# Substitutions in a minibinder against the copper chaperone PCu(A)C

The target is the copper chaperone PCu(A)C from Erythrobacteraceae, possibly a single domain of it: MNFARFAGLALLAAALPLAGCTGGNAPSETSADKSETGLEVTDARLVLPAVSGNPGAVYFNVENKGDRNVAIRSASVKGASSAMMHEMAEWDGEMVMGEMGPPMLQPGDKVSFEPGGKHVMAFDLDSSLVAGGKTELTLTIAGGKSVTAEADIKGPGDER

The starting design is a 63-residue minibinder: MTEAERLARIADLRRRLRETRAYLRDVKRRLRAAGGTDPTIIDEKAITIIYVFQVEDQLAEVL

Predicted complex (target, then binder):
Amino acid sequence: MNFARFAGLALLAAALPLAGCTGGNAPSETSADKSETGLEVTDARLVLPAVSGNPGAVYFNVENKGDRNVAIRSASVKGASSAMMHEMAEWDGEMVMGEMGPPMLQPGDKVSFEPGGKHVMAFDLDSSLVAGGKTELTLTIAGGKSVTAEADIKGPGDER
Amino acid sequence: MTEAERLARIADLRRRLRETRAYLRDVKRRLRAAGGTDPTIIDEKAITIIYVFQVEDQLAEVL
């Protein structure tokens, strides 16, 4: 154990309660990759179907924290062969299902994909997608850039 | 698609339709038991109805 530099750090030896070590070594590193799209995705989760072979339902929230308008052109889910954004009908006694067009987000806008509203259907789910696991949701914007978020995998009986 | 592949697809879709319809009956039963207003069960019902329609459409395409 050879810290002979200790003597060579006599200046720094006054610093071995070394003031340099004391202050500032608590960086929280967050690898949020929103800078290219400006989008921030939270609470992403995939709810597995109760019937094998049916699609899963993906829910999340997204905010445009950038300074430009963004249109979400498509969504994809790791372990699904395809995915589609859908919007469910209003509650008035009639169910209307439709593929939704790309939502547009101005700076500061938020869009919710939550039960009773918007969702992503994920088709042909790989059998490795199991409740309690994780997958990835990717949103691709007009212009081709994308943001990826971790999504929790939930069973059909779990809280959505 | 070969005829064997088509028949296997039809069988799979018929199973999915039968099971999804059974699940929808269960969801409706649970919604009634919860008083008809549970928003999570309402959403589950709506999604399950969508799955029934999708399987019906896929089946119509291959029949």

The site has two parts. A target loop running from Ala50 to Pro55 meets the binder's first helix and its Tyr51. Beside it, target strands present Tyr59, Met88, Met95, Met97 and Met121 to the second helix, which also reaches loop residues Pro115 and Gly116.

All structures and binding outcomes here are computed, not measured. Each mutant is made from the running best, initially the starting design, and compared with it.

## Mutant 1: D57Q

Binder Asp57, in the second helix, has no steady contact with the target. Relative to the starting design, D57Q makes the predicted interaction stronger, and the mutant becomes the running best.

Gln57 has no steady contact either, but the pose shifts. Binder Tyr23 gains contact with target Val51, Thr40 with target Arg160, and Asp43 hydrogen-bonds to target His119, while binder Arg15 and Arg16 lose some loop contacts. Any benefit from removing the charge is probably indirect.

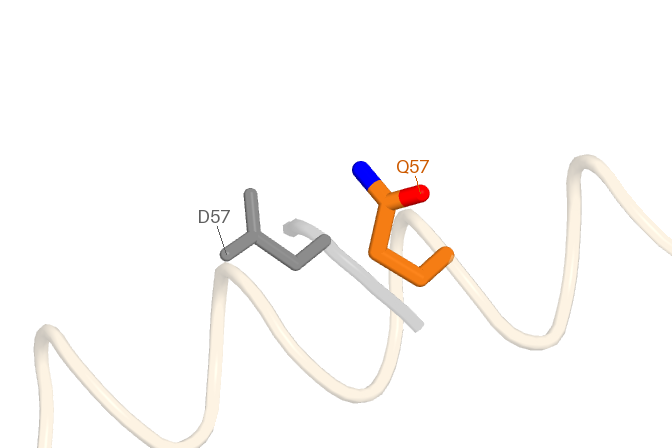
D57Q is shown with the old side chain gray and the new one orange; target residues are blue in these close-ups, though none is near enough to appear here. Throughout, dashed lines are the polar contacts of just the one model drawn; the text follows the consensus of the predictions, so the two can differ.

## Mutant 2: Y23R

Binder Tyr23, in the first helix, rests against target Ala50 and Val51. The predicted effect of Y23R is highly unfavorable for binding, and it is discarded.

No reliable pose emerges. These small nonpolar target residues plausibly suit an aromatic ring better than a flexible, charged chain.

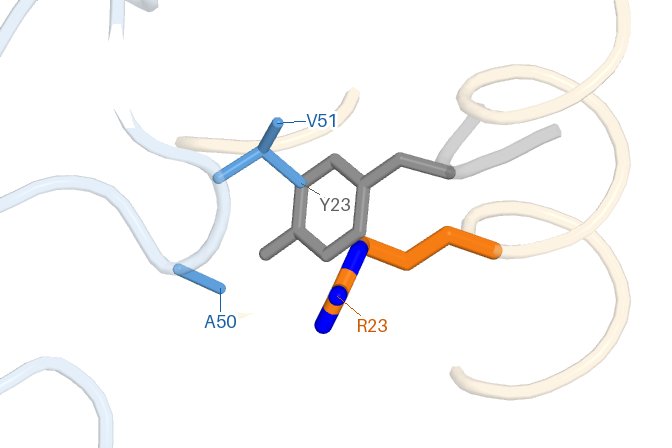
Y23R is shown with target Ala50 and Val51.

## Mutant 3: E19D

Binder Glu19, in the first helix, only grazes target Val51. If E19D is introduced, binding is expected to suffer, so glutamate stays.

Asp19 does lie against target Val51, and binder Arg15 and Arg16 recover loop contacts. However, binder Tyr23, Asp43 and Ala46 lose contacts with target Val51, His119 and Met97, respectively. The shorter acid may seat the binder less well overall.

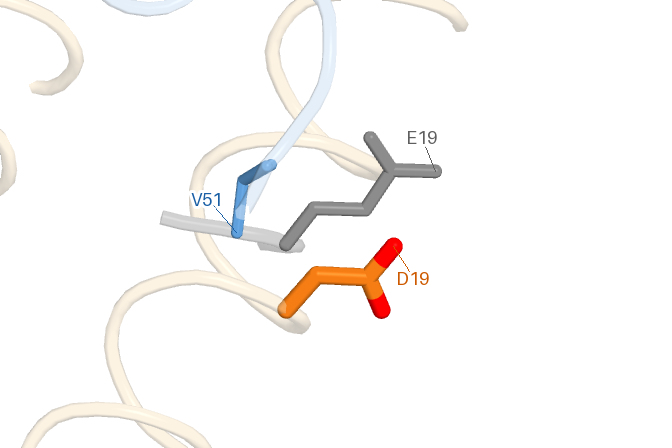
E19D is shown with target Val51.

## Mutant 4: I42L

Binder Ile42, in the second helix, brushes target Met88. The I42L variant's predicted engagement with the target fades, and it is set aside.

Leu42 has no steady target contact, and the surrounding contacts rearrange much as with E19D. Moving the side chain's branch point may alter how the helix sits, though so marginal a contact hardly explains the result.

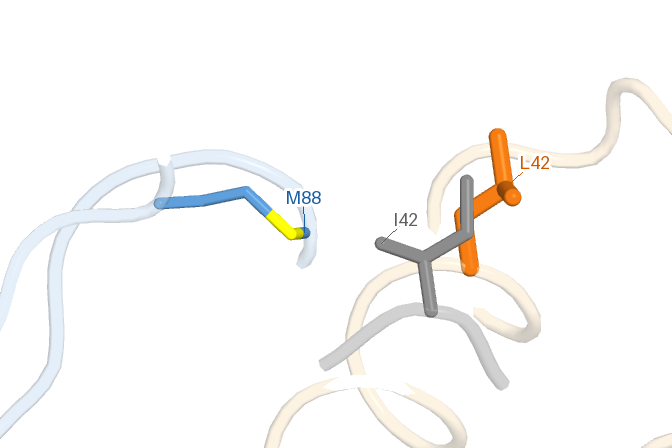
I42L is shown with target Met88.

## Mutant 5: T40Q

Binder Thr40, in the second helix, touches target Arg160. In predicted binding, the T40Q variant is improved, and it becomes the running best.

Gln40 lies against target Pro115 and Arg160 and hydrogen-bonds to target Glu159 and the Arg160 backbone. Binder Glu44 also gains contact with that arginine. Glutamine's longer reach and its amide, which both donates and accepts hydrogen bonds, probably suit this polar patch.

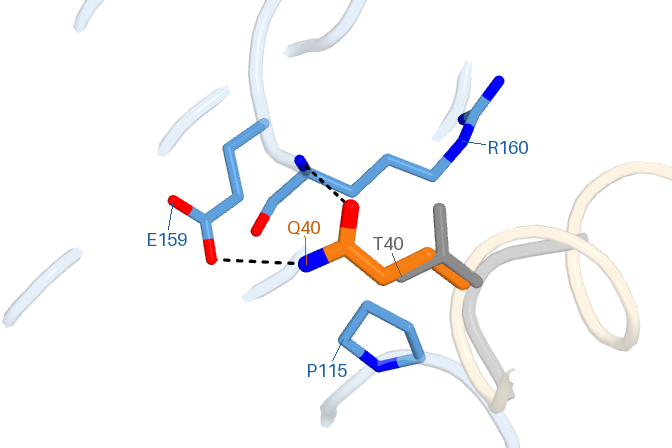
T40Q is shown with target Pro115, Glu159 and Arg160.

## Mutant 6: I50E

Binder Ile50, in the second helix, nestles against target His86, Met97 and Met121. Relative to the running best, I50E makes the modelled interaction weaker and is not kept.

Glu50 retains target His86 and Met121 but loses Met97. A carboxylate gives up favorable contact with water when placed among methionines, which likely offer little in return.

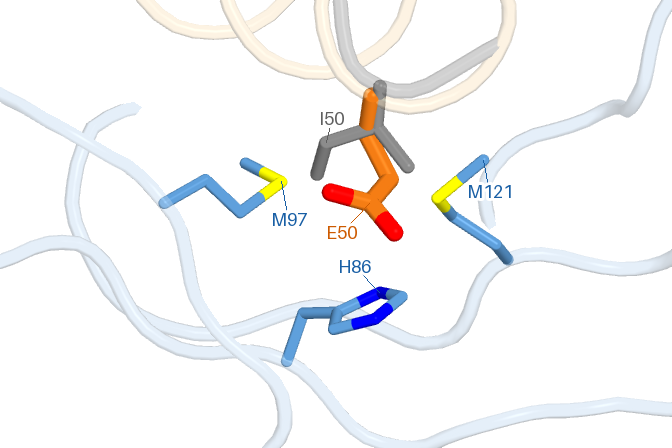
I50E is shown with target His86, Met97 and Met121.

## Mutant 7: I47H

Binder Ile47, in the second helix, sits against target His119 and Met121. The computed effect of I47H is strongly unfavorable for binding, so isoleucine remains.

His47 keeps both partners, adds target Ala57 and Met97, and hydrogen-bonds to target His119. Elsewhere, some contacts form, while binder Asp43 loses its packing with target Gly116 and Glu44 with target Arg160. A polar ring may fit this largely nonpolar surface poorly, despite touching more of it.

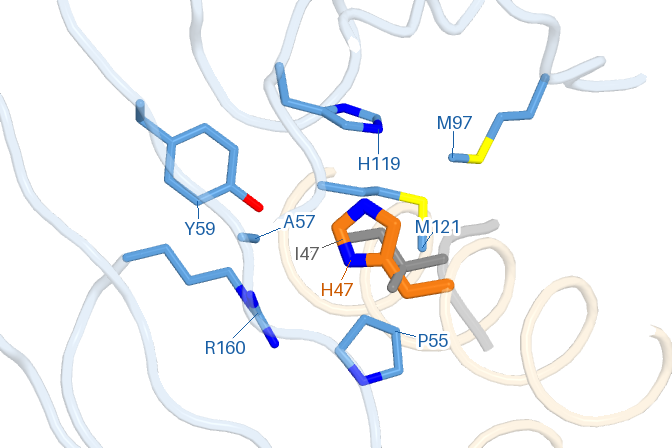
I47H is shown with nearby target residues, including Ala57, Met97, His119 and Met121.

## Mutant 8: Q54F

Binder Gln54, in the second helix, contacts target Phe123. If Q54F is introduced, the prediction is a severe impairment of binding, and the substitution is dropped.

Phe54 touches target Pro55 as well as Phe123. Binder Arg15 and Arg16 gain loop contacts, but Tyr23 loses target Val51, and Asp43 loses contacts with target Gly116 and His119. The bulky ring may displace the helix, although the contacts leave the size of the loss unexplained.

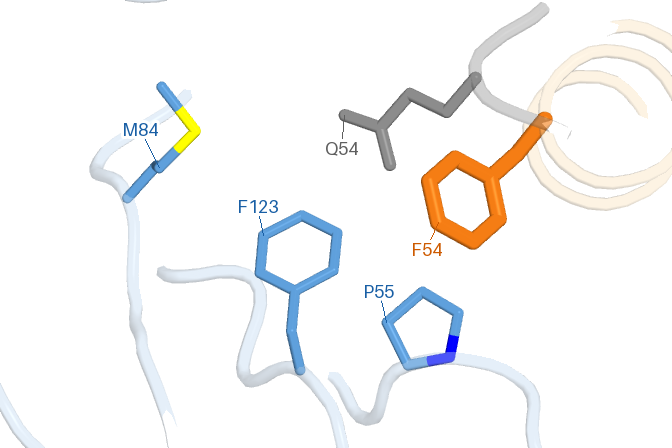
Q54F is shown with target Pro55, Met84 and Phe123.

## Mutant 9: I47T

This substitution returns to binder Ile47, which contacts target His119 and Met121. The I47T variant's engagement with the target is predicted to weaken, leaving the running best as it is.

Thr47 keeps target His119 but loses Met121, and binder Ile50 loses target His86. Threonine branches like isoleucine but is smaller and carries a hydroxyl, so it probably covers the nonpolar surface less well.

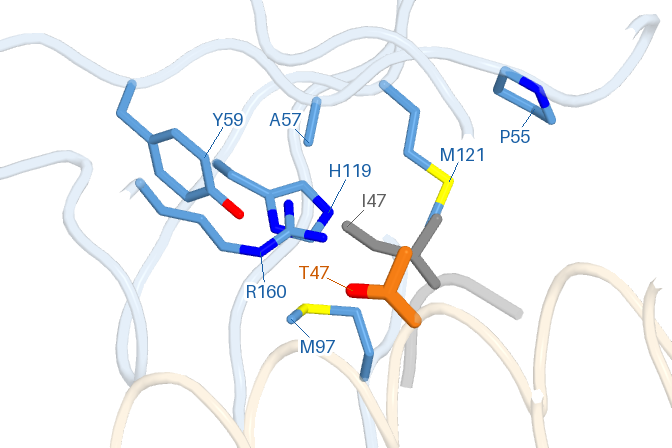
I47T is shown with nearby target residues, including Met97, His119 and Met121.

## Mutant 10: I47F

Here phenylalanine replaces binder Ile47 beside target His119 and Met121. In modelled binding, the I47F variant is greatly impaired, and it is not carried forward.

Phe47 keeps both partners and spreads onto target Pro55, Gly56 and Ala57, while binder Ile50 loses target His86. Together with histidine and threonine, this suggests that the position needs the right size and shape as well as nonpolar character.

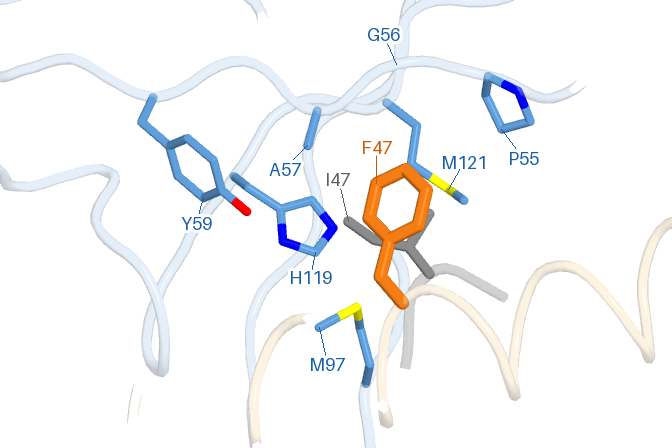
I47F is shown with nearby target residues, including Pro55, Gly56, Ala57, His119 and Met121.

## Mutant 11: R16F

Binder Arg16, in the first helix, hydrogen-bonds to the backbone of target Gly53. Relative to the running best, R16F makes the predicted interaction much weaker, so arginine is retained.

Phe16 merely skims target Ser52. Its side chain cannot donate a hydrogen bond, which probably leaves this part of the loop without an anchor.

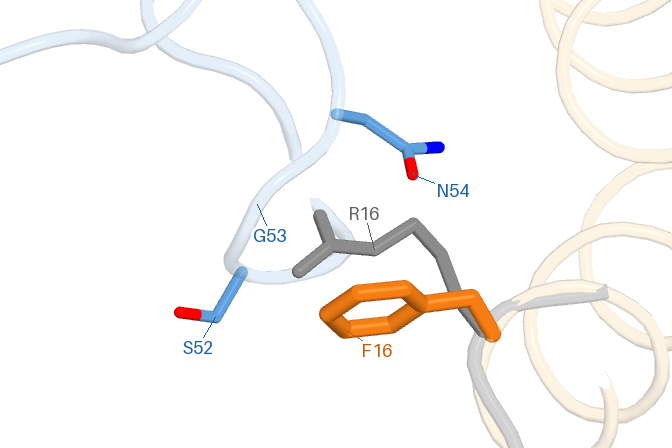
R16F is shown with target Ser52, Gly53 and Asn54.

## Mutant 12: Y23K

Lysine replaces binder Tyr23, whose ring lies against target Ala50 and Val51. The expected effect of Y23K on binding is very unfavorable, and tyrosine stays.

As with arginine, the binder finds no dependable placement. Both results suggest that a long, positive side chain is a poor substitute for the ring on this nonpolar patch.

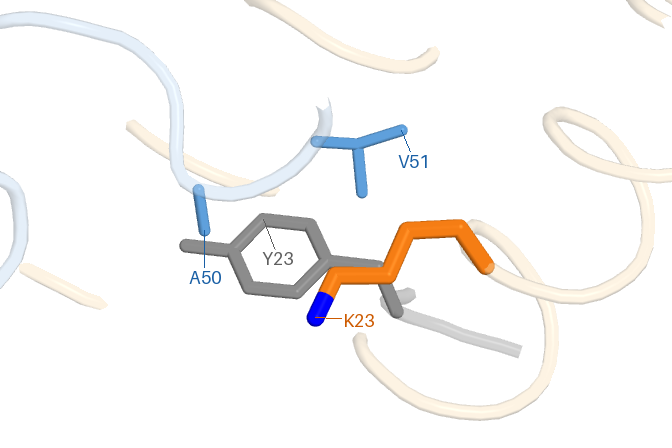
Y23K is shown with target Ala50 and Val51.

## Mutant 13: E19K

This substitution reverses the charge of binder Glu19, which lightly touches target Val51. If E19K is introduced, predicted binding is badly impaired, and the mutant is discarded.

The pose is too uncertain to interpret. One possibility is that glutamate's charge and reach help position binder Arg15 and Arg16, about a helical turn away, in a way neither lysine nor aspartate can. Its slight target contact offers no explanation.

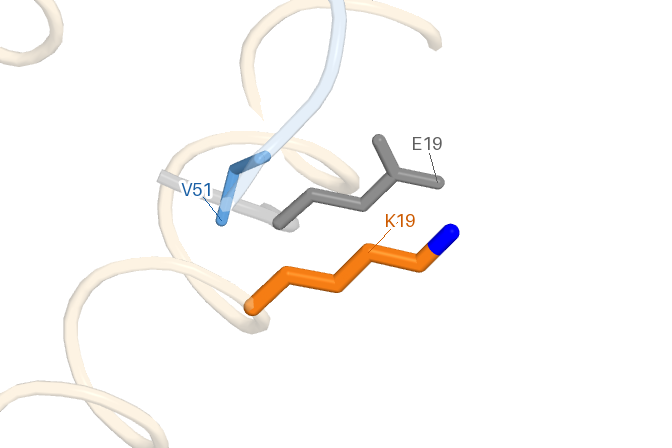
E19K is shown with target Val51.

## Mutant 14: D43I

Binder Asp43, in the second helix, touches target Pro115, Gly116 and His119 and hydrogen-bonds to target Tyr59, His119 and the Gly116 backbone. The D43I variant's predicted engagement with the target intensifies, making it the running best.

Ile43 gives up those hydrogen bonds but still lies against target Pro115 and Gly116, and the pose shifts. Binder Arg15 and Arg16 regain hydrogen bonds to target Ser52 and Asn54, respectively. Binder Tyr23 loses target Val51, and Gln40 loses target Pro115 and its bond to the Arg160 backbone. Aspartate's bonds may not have repaid the cost of shielding its charge from water, although the new pose could also account for the gain.

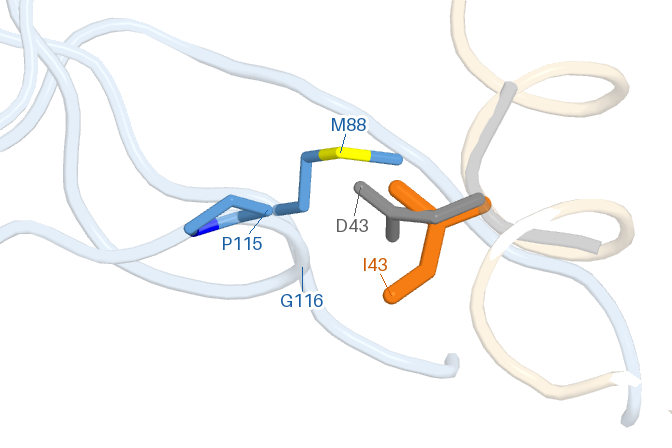
D43I is shown with target Met88, Pro115 and Gly116, with the old binder laid onto the new pose.

## Mutant 15: I47H

In the shifted pose, binder Ile47 contacts target Met88 and Arg160, so histidine enters different surroundings. In computed binding, this I47H variant is severely impaired, and it is set aside.

No trustworthy pose is obtained. Histidine's poor showing in both backgrounds suggests a mismatch that goes beyond any single target neighbor.

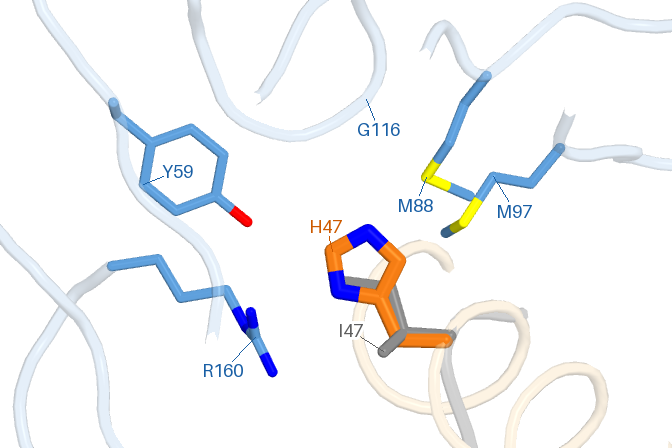
The I47H variant is laid onto the earlier design's pose, with target residues including Met88, Met97 and Arg160.

## Mutant 16: R15K

Binder Arg15, in the first helix, hydrogen-bonds to the backbone of target Ser52. Relative to the running best, R15K makes the expected interaction far weaker and is not adopted.

The binder cannot be placed with confidence. Lysine preserves the charge, so arginine's reach and its flat guanidinium group, with several hydrogen-bond donors, may be what matters.

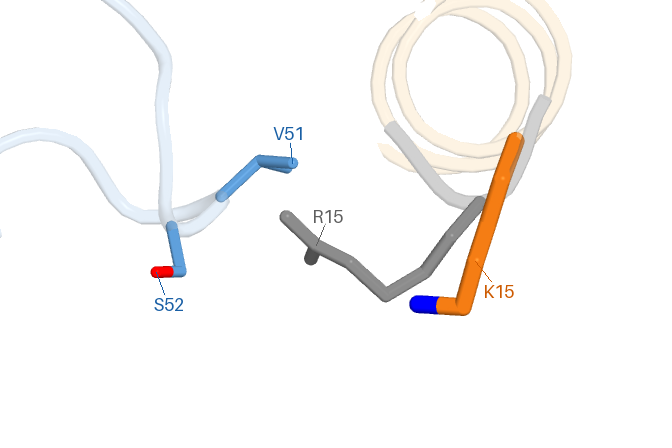
R15K is shown with target Val51 and Ser52.

## Mutant 17: I47N

Asparagine replaces binder Ile47 against target Met88 and Arg160. The predicted effect of I47N is sharply unfavorable for binding, so isoleucine is kept.

No convincing pose results. A small polar amide probably cannot reproduce isoleucine's nonpolar fit, consistent with the other substitutions here.

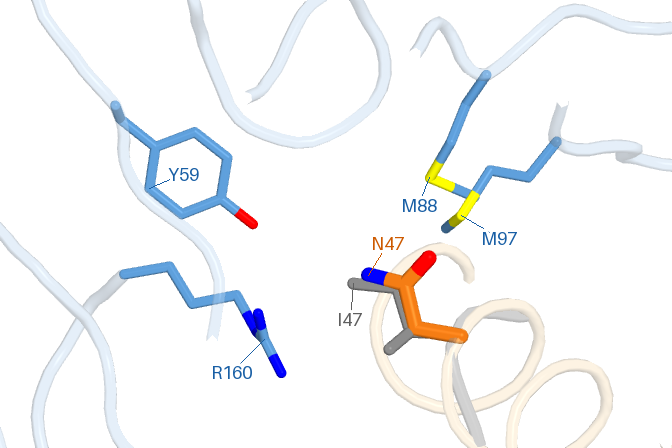
The I47N variant is laid onto the earlier design's pose, with target Tyr59, Met88, Met97 and Arg160.

## Mutant 18: I50V

Binder Ile50 now contacts only target Met97. If I50V is introduced, predicted binding is about the same, and the running best stands.

Val50 preserves that contact. Given the earlier result with glutamate, nonpolar character seems to matter more here than one extra carbon.

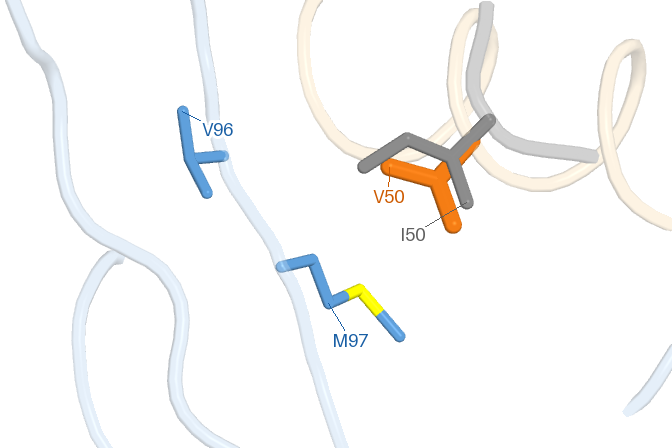
I50V is shown with target Val96 and Met97.

## Mutant 19: E44D

Binder Glu44, in the second helix, forms a salt bridge with target Arg160. The E44D variant's modelled engagement with the target diminishes, and glutamate remains.

Asp44 still forms the bridge, so the contacts alone do not explain the loss. The shorter chain may give poorer geometry, and aspartate generally favors helices less than glutamate does.

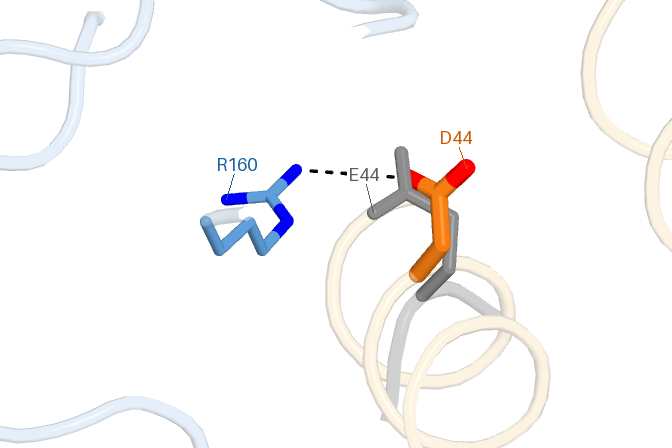
E44D is shown with target Arg160.

## The final design

The best design overall is T40Q/D43I/D57Q: MTEAERLARIADLRRRLRETRAYLRDVKRRLRAAGGTDPQIIIEKAITIIYVFQVEQQLAEVL

It is predicted to bind far better than the starting design, and its modelled interface is confident.

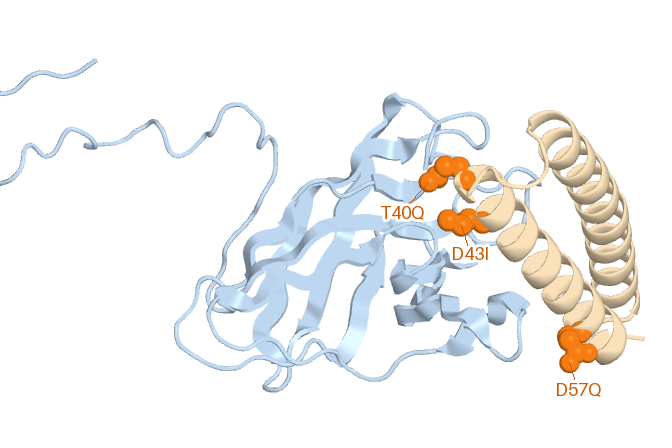
The final complex is shown with the target pale blue, the binder pale orange and the side chains that differ from the start as orange spheres.

## What this target asks of a binder

At the target loop, the predictions favor binder Arg15 and Arg16 as hydrogen-bond donors to target Ser52, Gly53 and Asn54, with Glu19 beside target Val51 and the Tyr23 ring against target Ala50. Binder Thr20 and Tyr51 also hydrogen-bond to this loop, but neither was varied.

Along the second helix, they favor aliphatic side chains: isoleucine at 43 against target Pro115 and Gly116, isoleucine at 47 against target Met88 and Arg160, and isoleucine or valine at 50 against target Met97. Glutamate at 44 supplies the salt bridge to target Arg160. Glutamines at 40 and 57 helped when introduced, though neither is a main contact in the final pose.

The predictions disfavor lysine at binder positions 15, 19 and 23, arginine at 23, phenylalanine at 16 and 54, leucine at 42, and shortening the acids at 19 and 44. They also disfavor polar or aromatic residues at 47 and glutamate at 50. Across these mutants, a side chain's fit appears to matter more than how many target residues it touches.